# Exploring an antibody interface with ribosomal protein uS3

The target is the KH type-2 domain of small ribosomal subunit protein uS3 from Encephalitozoon cuniculi.

Target sequence: LKEFFEKALVNEGFSTMELRMQETPIKIILKVAKPHEAIGEKKFRLRQFQHLAAQRLEVPDESVEIVVEKVH

Starting antibody Fv, with heavy (HC) and light (LC) chains each numbered sequentially: VH: QVQLVQSGAEVKKPGASVKVSCKASGYTFTDRNINWMRQAPGQGLEWMGWIVPDLGVAKYADKFQGRVTFTLDTSISTAYMELSRLRSDDTAVYYCARGAYGDETRSYWGQGTLVTVSS VL: DVVMTQSPLSLPVTLGQPASISCRSSQSVLASDGENYLHWYLQKPGQSPQLLIYKGSNRASGVPDRFSGSGSGTDFTLKISRVEAEDVGVYYCMQGAQLPITFGQGTKLEIK

This is the structural model for those sequences.
């Protein structure tokens, strides 16, 4: 999962991924240099990331929340 | 052929811990989550949580958070559930399952492990 | 938590007759992908639960066509068109739409 985001977000300056399994919904925090580009137009990229993560975790999309944070 | 084989029945005293094993075969162990459920005598099913084998991360139901730990030994395709500080109301049959929820056209459950907690 | 309520809890039925079990959820189990994350299991005496119906209406592999599931959102039904002796056991509905995963109380099917 982390390797996927690392490759998918190379141009957005991927730094780290934090996985908070005990939250409901499960939270995945992506720290990137360019959060606007990682989210995409009308949050299209964000929803794609949510879907892929949910499939990997074997839960419905609504059980996963992607949070994109800026890093310096 | 997919199969989950659990360790044998256990008798424990209150305050002890128990560790139940679940050996998987017939598929690539790291491809699917392992869920843990329990069923007290004469009662319904209760979800305890699941573990993601290739990530090594687990989600626990709130009721068990702090008392249960899921672990793995991927070299032998085995998942473990450890429940600590046992109480008499932890007496139940414990099940591991692959594909119990979501997109499975089949689900595979272990045979169950009876854990009896008595003083 | 999503509460799953089954009725009846006890279901005596005459061999060869139809049976129907209701499951109601406290919140919708219809996900944004258009699928209902509502599943039915049978636990035969002395056995582990086995999947009968997944996502509201799909029969699991190897399940006879006398079993059918219907419903959407919060209200679901499992039907057995002609009950056979091998159908005895406890039927559970289960939702996977929200964590924690939750089960109904169970419906014990018995032959009169």
């Amino acid at each position: 999962l982390k390797e996927f985001f690392e490759k998918a977000l190379v141009n957005e300056g991927f730094s780290t991924m934090e996985l908070r399994m005990q939250e409901t919904p499960i939270k995945i925090i992506l720290k990137v240099a360019k959060p606007h580009e990682a989210i995409g137009e009308k949050k299209f990229r964000l929803r794609q990331f949510q879907h892929l993560a949910a499939q990997r975790l074997e839960v419905p999309d609504e059980s996963v929340e992607i949070v994109v944070e800026k890093v310096h | 052929q997919v199969q989950l084989v659990q360790s044998g029945a256990e008798v424990k005293k209150p305050g002890a811990s128990v560790k139940v094993s679940c050996k998987a075969s017939g598929y690539t162990f790291t491809d699917r989550n392992i869920n843990w459920m329990r069923q007290a005598p004469g009662q319904g099913l209760e979800w305890m949580g699941w573990i993601v084998p290739d990530l090594g991360v687990a989600k626990y139901a709130d009721k068990f958070q702090g008392r249960v730990t899921f672990t793995l030994d991927t070299s032998i395709s085995t998942a473990y559930m450890e429940l600590s500080r046992l109480r008499s109301d932890d007496t139940a049959v414990y099940y591991c399952a692959r594909g119990a929820y979501g997109d499975e056209t089949r689900s595979y459950w272990g045979q169950g492990t009876l854990v009896t907690v008595s003083s | 938590d999503v509460v799953m309520t089954q009725s009846p809890l006890s279901l005596p039925v005459t061999l060869g007759q139809p049976a129907s079990i209701s499951c109601r959820s406290s919140q919708s189990v219809l996900a944004s992908d258009g699928e209902n994350y509502l599943h039915w299991y049978l636990q035969k005496p002395g056995q582990s639960p086995q999947l009968l119906i997944y996502k509201g209406s799909n029969r699991a592999s190897g399940v006879p066509d006398r079993f059918s599931g219907s419903g959407s959102g919060t209200d679901f039904t499992l039907k057995i068109s002609r009950v056979e002796a091998e159908d005895v056991g406890v039927y559970y509905c289960m939702q996977g739409a929200q964590l924690p995963i939750t089960f109904g109380q169970g419906t014990k099917l018995e032959i009169k």

All structures and outcomes here are computed predictions, not measurements, and real binding may differ.

## Trial 1: LC Ala97Tyr

LC Ala97, in CDR-L3, grazes the target's Pro60 and Ser63. What effect on binding is expected from tyrosine here?

Result: Essentially none is expected, so the starting sequence remains the working design. The tyrosine rests against target Glu62 and makes a backbone hydrogen bond to Ser63. Lost contacts with target Leu1 and Ile26 may offset these additions.

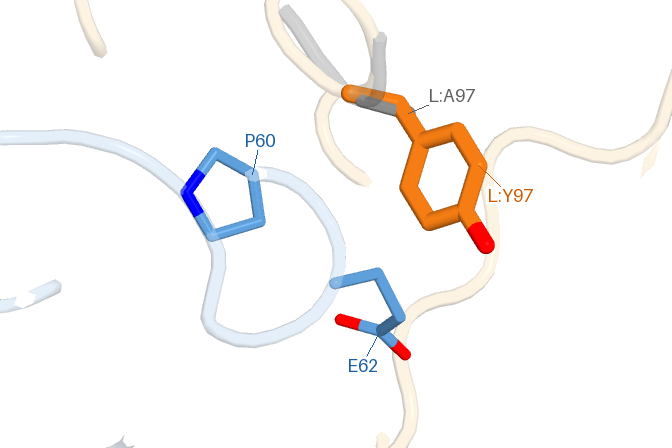
LC Ala97Tyr beside target Pro60 and Glu62, with the old side chain gray, the new one orange and target residues blue. Only one of the repeated predictions is pictured each time, with dashes for its possible hydrogen bonds; a bond that most other predictions lack is treated as absent in the text.

## Trial 2: HC Asn33Met, Val57Trp and Ala58Asn

HC Asn33, in CDR-H1, hydrogen-bonds with target Glu58 and the Leu57 backbone. In CDR-H2, HC Val57 touches target Leu19 and Met21, and the HC Ala58 backbone bonds to target Gln22. Do these substitutions help or harm?

Result: They harm predicted binding and are dropped. The tryptophan also reaches target Leu1 and Met17, but HC Met33 lacks both of the asparagine's hydrogen bonds, and HC Arg32 loses its salt bridge to target Glu58. These polar losses may outweigh the extra packing.

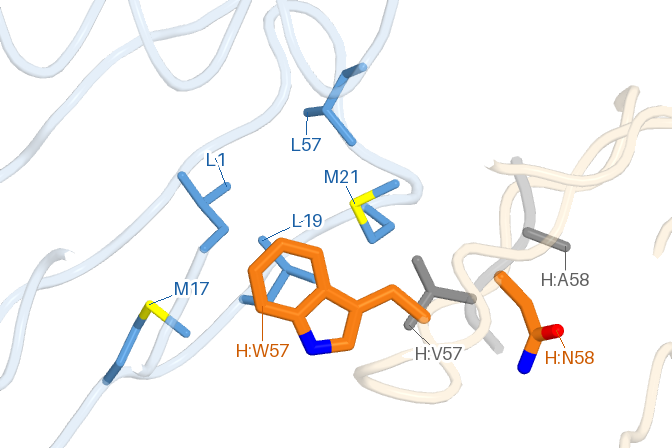
HC Val57Trp and Ala58Asn with target Leu1, Met17, Leu19, Met21 and Leu57.

## Trial 3: HC Thr105Lys, LC Gly96Leu and LC Ile101Tyr

HC Thr105 (CDR-H3) and LC Ile101 (CDR-L3) make no lasting target contact, while LC Gly96 (CDR-L3) brushes target Pro60. Is the variant's modelled binding stronger or weaker?

Result: Neither; it is predicted to be about equal, and nothing is kept. New hydrogen bonds reach the backbone of target Glu58 and Val59, perhaps balanced by lost packing on Ile26 and Pro60.

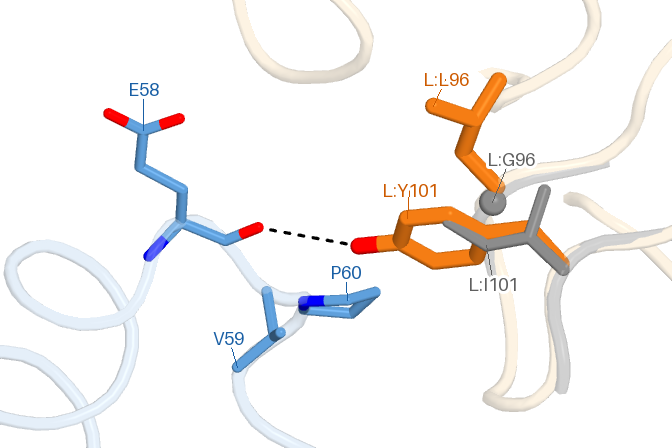
LC Ile101Tyr and Gly96Leu with target Glu58, Val59 and Pro60.

## Trial 4: HC Leu55Glu and LC Gly96Trp

HC Leu55, in CDR-H2, lies against target Leu1, and LC Gly96 just reaches target Pro60. Is this pair likely to gain or lose affinity?

Result: Likely neither; predicted affinity holds, and the working design stays. The glutamate forms a salt bridge with target Arg56, and the tryptophan covers target Val59 and Pro60. The cost of stripping water from the new charge may cancel the benefit.

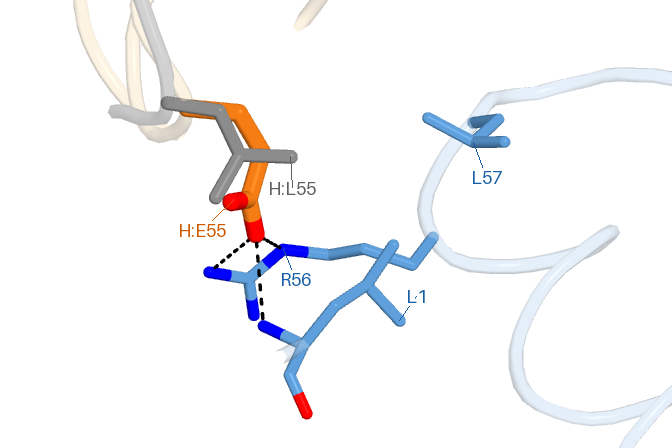
HC Leu55Glu with target Leu1, Arg56 and Leu57.

## Trial 5: LC Val29Leu

LC Val29, in CDR-L1, has no stable contact with the target. What should we expect from leucine?

Result: No real effect on binding is expected, and valine stays. Leucine does not engage the target either, which probably explains why one extra carbon matters so little.

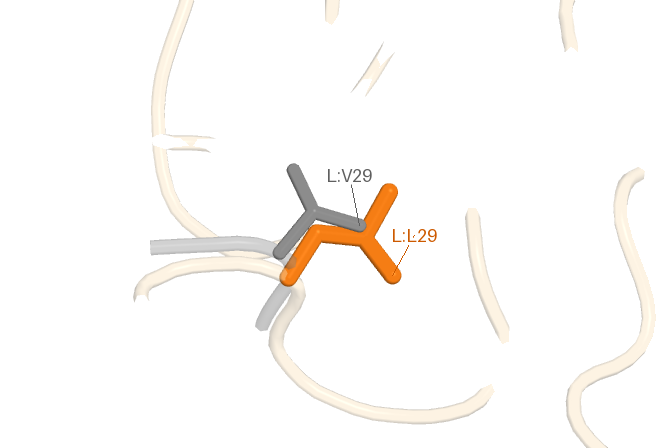
LC Val29Leu, with no target residue close enough to draw.

## Trial 6: HC Ser107Asp

HC Ser107, in CDR-H3, has no regular partner on the target. Does aspartate help or harm?

Result: Neither, according to the prediction, so serine stays. The added negative charge finds no target partner and seems too remote to matter.

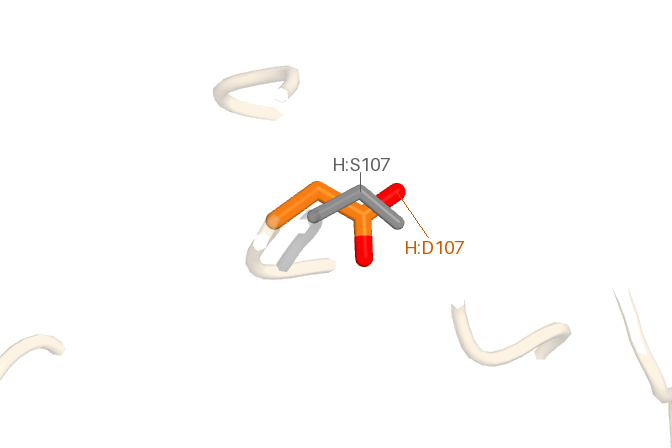
HC Ser107Asp, with no target residue near enough to show.

## Trial 7: LC Ala31Arg

LC Ala31, in CDR-L1, skims target Pro60 and Glu62. Does arginine make binding stronger or weaker?

Result: Stronger, as modelled, and it joins the working design. Arginine packs against both residues. Its length probably fills space that alanine leaves open, and its charge may suit the acidic surroundings, although no salt bridge appears.

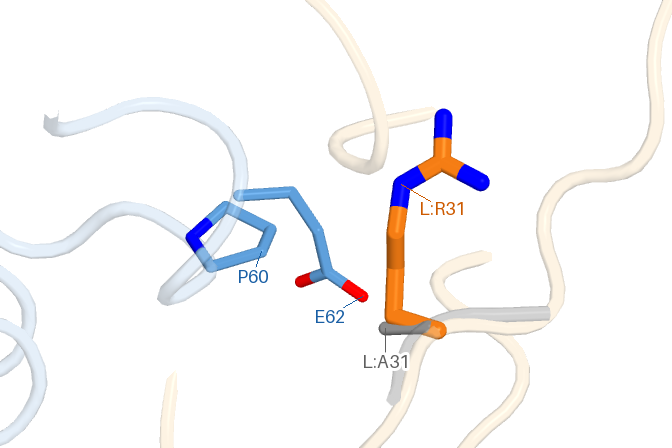
LC Ala31Arg with target Pro60 and Glu62.

## Trial 8: HC Leu55Lys, LC Tyr37Met and LC Gly96Leu

HC Leu55 touches target Leu1. LC Tyr37, in CDR-L1, rests on target Pro60, which LC Gly96 only grazes. Is affinity likely to rise or fall?

Result: Predicted affinity falls sharply, and the set is discarded. The complex is too uncertain for its contacts to be read. Lysine may repel target Arg56, or Pro60 may need its aromatic partner, but neither cause is isolated.

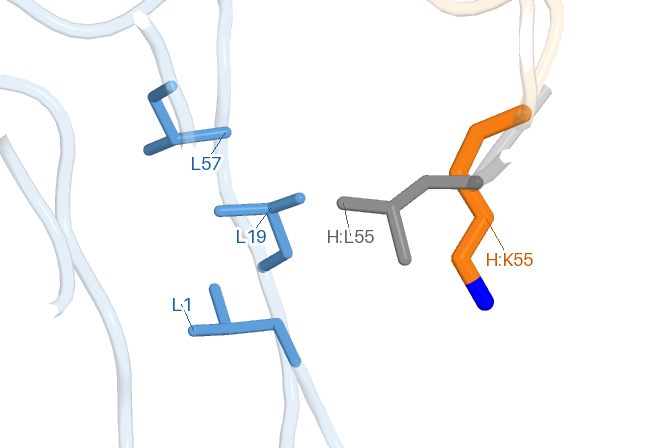
HC Leu55Lys with target Leu1, Leu19 and Leu57.

## Trial 9: HC Tyr101Phe

HC Tyr101, in CDR-H3, lies across target Glu58, Val59 and Pro60. What is the expected effect of removing its hydroxyl?

Result: Binding is expected to stay much the same, and tyrosine is retained. Phenylalanine keeps only a faint contact with target Glu58. The contacts do not explain why this retreat costs so little.

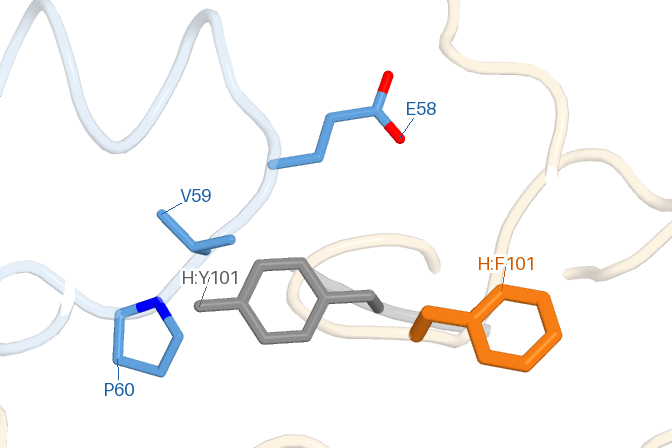
HC Tyr101Phe with target Glu58, Val59 and Pro60.

## Trial 10: HC Asp54Trp, HC Leu55Val and LC Arg31Asn

HC Asp54, in CDR-H2, forms a salt bridge with target Arg56. HC Leu55 meets target Leu1, and LC Arg31 meets target Pro60 and Glu62. Do the replacements help or harm?

Result: They greatly harm predicted binding and are dropped. No reliable bound arrangement emerges. Giving up a charge pair while shortening two contacting side chains is a plausible cause.

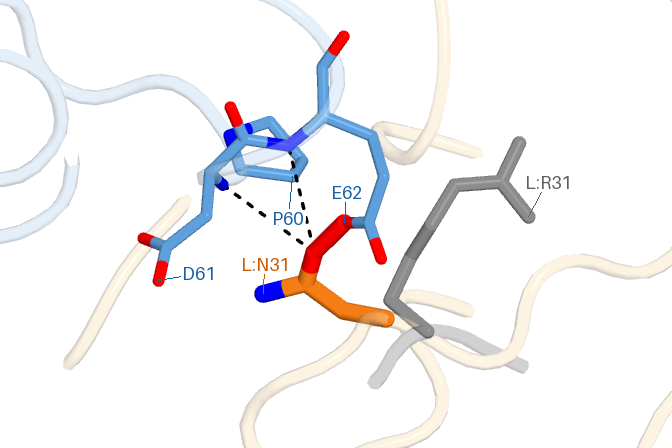
LC Arg31Asn with target Pro60, Asp61 and Glu62.

## Trial 11: HC Thr30Trp, HC Lys59Gln and LC Tyr37Leu

HC Thr30 (CDR-H1) brushes target Arg56, and LC Tyr37 sits on target Pro60. HC Lys59 (CDR-H2) touches target Ile26 and hydrogen-bonds to Thr24 and the backbone of Met21 and Glu23. Is binding stronger or weaker with all three replaced?

Result: Far weaker in the prediction, so the working design stands. The antibody's placement is again uncertain. Both this trial and trial 8 remove the LC Tyr37 ring, though losing lysine's charged hydrogen-bond donor could matter as much.

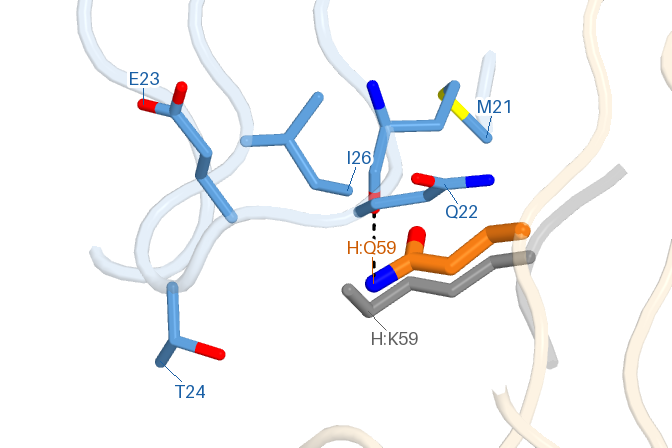
HC Lys59Gln with target Met21, Gln22, Glu23, Thr24 and Ile26.

## Trial 12: HC Lys59Arg, LC Asp33Tyr and LC Ile101Phe

HC Lys59 bonds to the target loop from Met21 to Thr24. Neither LC Asp33, in CDR-L1, nor LC Ile101 holds a target contact. Is the variant likely to gain or lose affinity?

Result: It is predicted to gain, and all three substitutions are carried forward. Arginine keeps the loop hydrogen bonds and leans on target Met21 and Gln22. The tyrosine packs against target His51 and hydrogen-bonds to Asp61, while the phenylalanine only grazes target Val59. Broader contact at two separate patches may explain the gain.

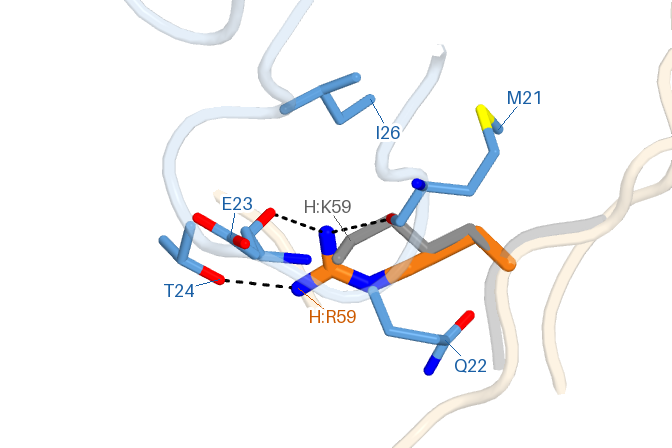
HC Lys59Arg with target Met21, Gln22, Glu23, Thr24 and Ile26.

## Trial 13: HC Arg59Lys and LC Arg31Met

HC Arg59 holds that same loop, and LC Arg31 lies on target Pro60 and Glu62. What effect is expected from replacing both arginines?

Result: Binding is expected to diminish, so both stay. Lysine and methionine reproduce their contacts, leaving no clear explanation, although LC Leu99 loses target Ile26. Removing a positive charge near target Glu62 may contribute.

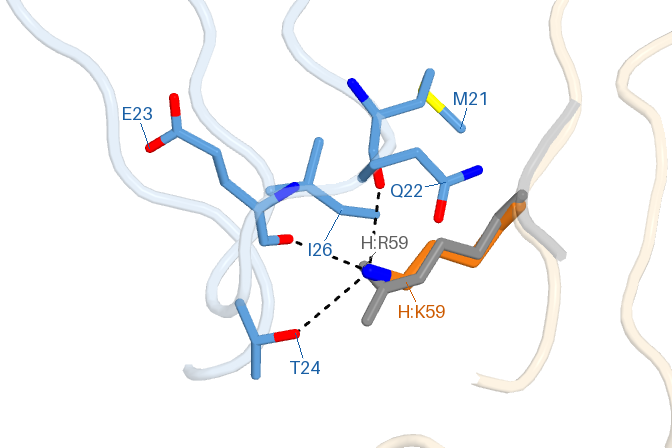
HC Arg59Lys with target Met21, Gln22, Glu23, Thr24 and Ile26.

## Trial 14: HC Arg59Lys and Ser107Asp

HC Arg59 hydrogen-bonds to target Met21, Glu23 and Thr24, whereas HC Ser107 has no target partner. Does this pairing help or harm?

Result: It harms modelled binding and is set aside. Lysine still bonds to the loop, and aspartate stays out of contact. Because HC Ser107Asp alone is neutral in trial 6, the lysine is the likelier cause. Arginine's broad, flat end may fit this loop better.

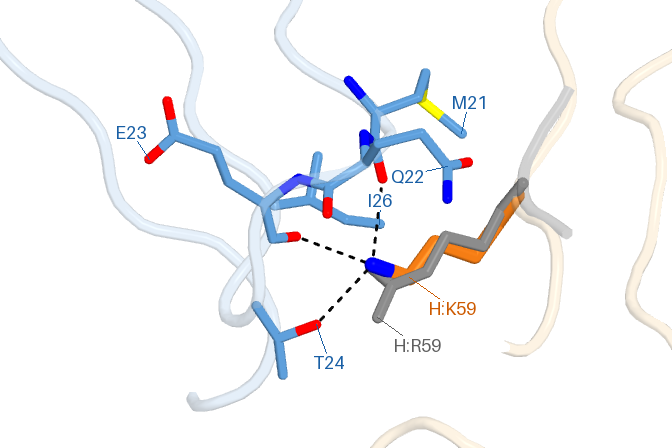
HC Arg59Lys beside target Met21 to Thr24 and Ile26.

## Trial 15: HC Val52Tyr

HC Val52, in CDR-H2, only just reaches target Met21 and Leu57. Is binding stronger or weaker with tyrosine?

Result: Weaker, as predicted, and the substitution is not kept. The ring packs against target Leu19, Met21 and Leu57. However, HC Asp54 loses its salt bridge to target Arg56, and although HC Asp31 gains one, the positive HC Arg32 also comes close to that arginine. HC Asn33 and HC Trp50 lose some packing too, suggesting that the ring unsettles its neighbors in this setting.

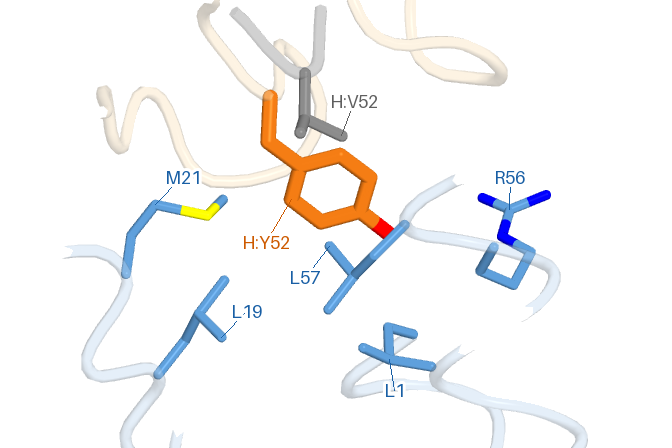
HC Val52Tyr with target Leu1, Leu19, Met21, Arg56 and Leu57.

## Trial 16: HC Arg59Lys, LC Arg31Met and LC Tyr33Asp

HC Arg59 holds the target's Met21 loop, LC Arg31 covers target Pro60 and Glu62, and LC Tyr33 engages target His51 and Asp61. Is a gain or a loss of affinity more likely?

Result: A loss is predicted, and the working design is unchanged. Lysine and methionine keep similar contacts, but aspartate loses both of tyrosine's and may be repelled by target Asp61. Its share is unclear, since the other two substitutions already do worse in trial 13.

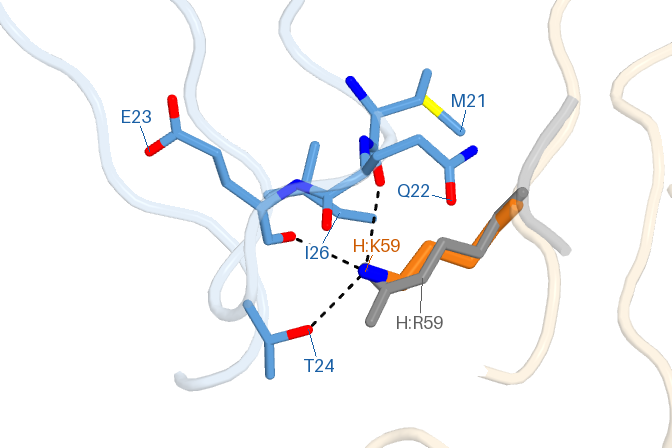
HC Arg59Lys near target Met21 to Thr24 and Ile26.

## Trial 17: HC Val52Tyr and Gly99Leu

HC Val52 lightly touches target Met21 and Leu57, and HC Gly99, in CDR-H3, skims target Glu58. What is the expected effect of enlarging both?

Result: Binding is expected to improve, and both enter the working design. Tyrosine again covers target Leu19, Met21 and Leu57, while HC Leu55 gains target Leu19 and HC Tyr101 gains target Val59. Comparison with trial 15 shows that the new leucine makes the difference, yet it hardly touches the target. It may brace the loops so that the ring fits, but it is never tested alone.

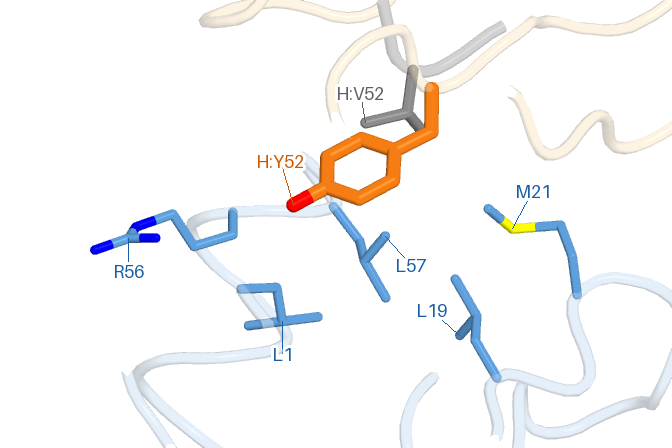
HC Val52Tyr beside target Leu1, Leu19, Met21, Arg56 and Leu57.

## Trial 18: HC Thr30Ile and LC Gly96Leu

HC Thr30 now has no lasting target contact, and LC Gly96 grazes target Pro60. Do larger hydrophobic residues help or harm?

Result: They harm predicted binding and are dropped. Neither adds a contact, and HC Tyr52 loses its packing on target Leu19 and Met21. The effect is probably indirect and dependent on context, since LC Gly96Leu is tolerated in trial 3.

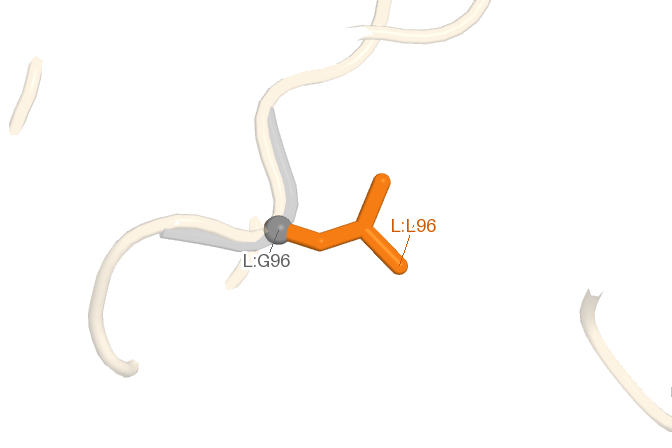
LC Gly96Leu, with no target residue close enough to draw.

## The final design

The best design comes from trial 17 and is predicted to bind far better than the start, with a confidently modelled interface. It carries HC Val52Tyr, Lys59Arg and Gly99Leu, together with LC Ala31Arg, Asp33Tyr and Ile101Phe.

Final sequence: VH: QVQLVQSGAEVKKPGASVKVSCKASGYTFTDRNINWMRQAPGQGLEWMGWIYPDLGVARYADKFQGRVTFTLDTSISTAYMELSRLRSDDTAVYYCARLAYGDETRSYWGQGTLVTVSS VL: DVVMTQSPLSLPVTLGQPASISCRSSQSVLRSYGENYLHWYLQKPGQSPQLLIYKGSNRASGVPDRFSGSGSGTDFTLKISRVEAEDVGVYYCMQGAQLPFTFGQGTKLEIK

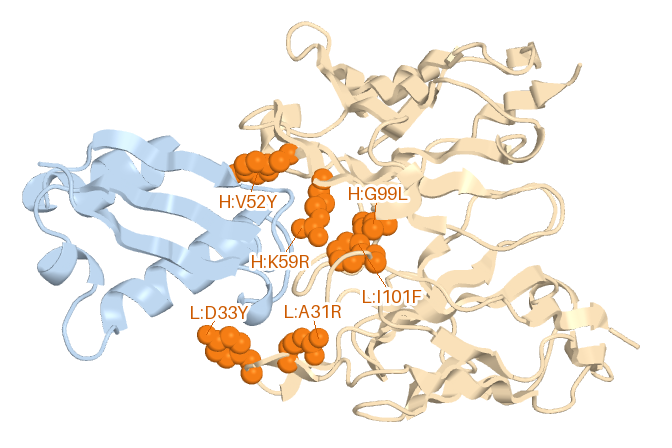
The whole final complex, with the target pale blue, the binder pale orange and side chains that differ from the start as orange spheres.

## What this target wants from a binder

Along the target's acidic stretch from Glu58 to Glu62, the predictions favor positive charges, hydrogen-bonding groups and aromatic rings. HC Arg32 and HC Asn33 hold target Glu58, LC Arg31 and LC Tyr37 cover target Pro60, LC Ser32 bonds to target Glu62, and LC Tyr33 reaches target Asp61 and His51. Of these, only LC Arg31 has its benefit shown in isolation.

On the target loop from Met21 to Thr24, they favor a long hydrogen-bond donor at HC position 59, apparently arginine over lysine. The hydrophobic surface formed by target Leu19, Met21, Leu57 and Val59 is met by HC Trp50, HC Leu55, HC Val57 and HC Tyr52, the last favored only alongside HC Leu99.

The predictions disfavor combinations that remove the LC Tyr37 ring or the polar groups of HC Asn33 and HC Asp54, though none of these losses is tested alone. They also caution against added bulk that gains contacts for one side chain at the expense of its neighbors.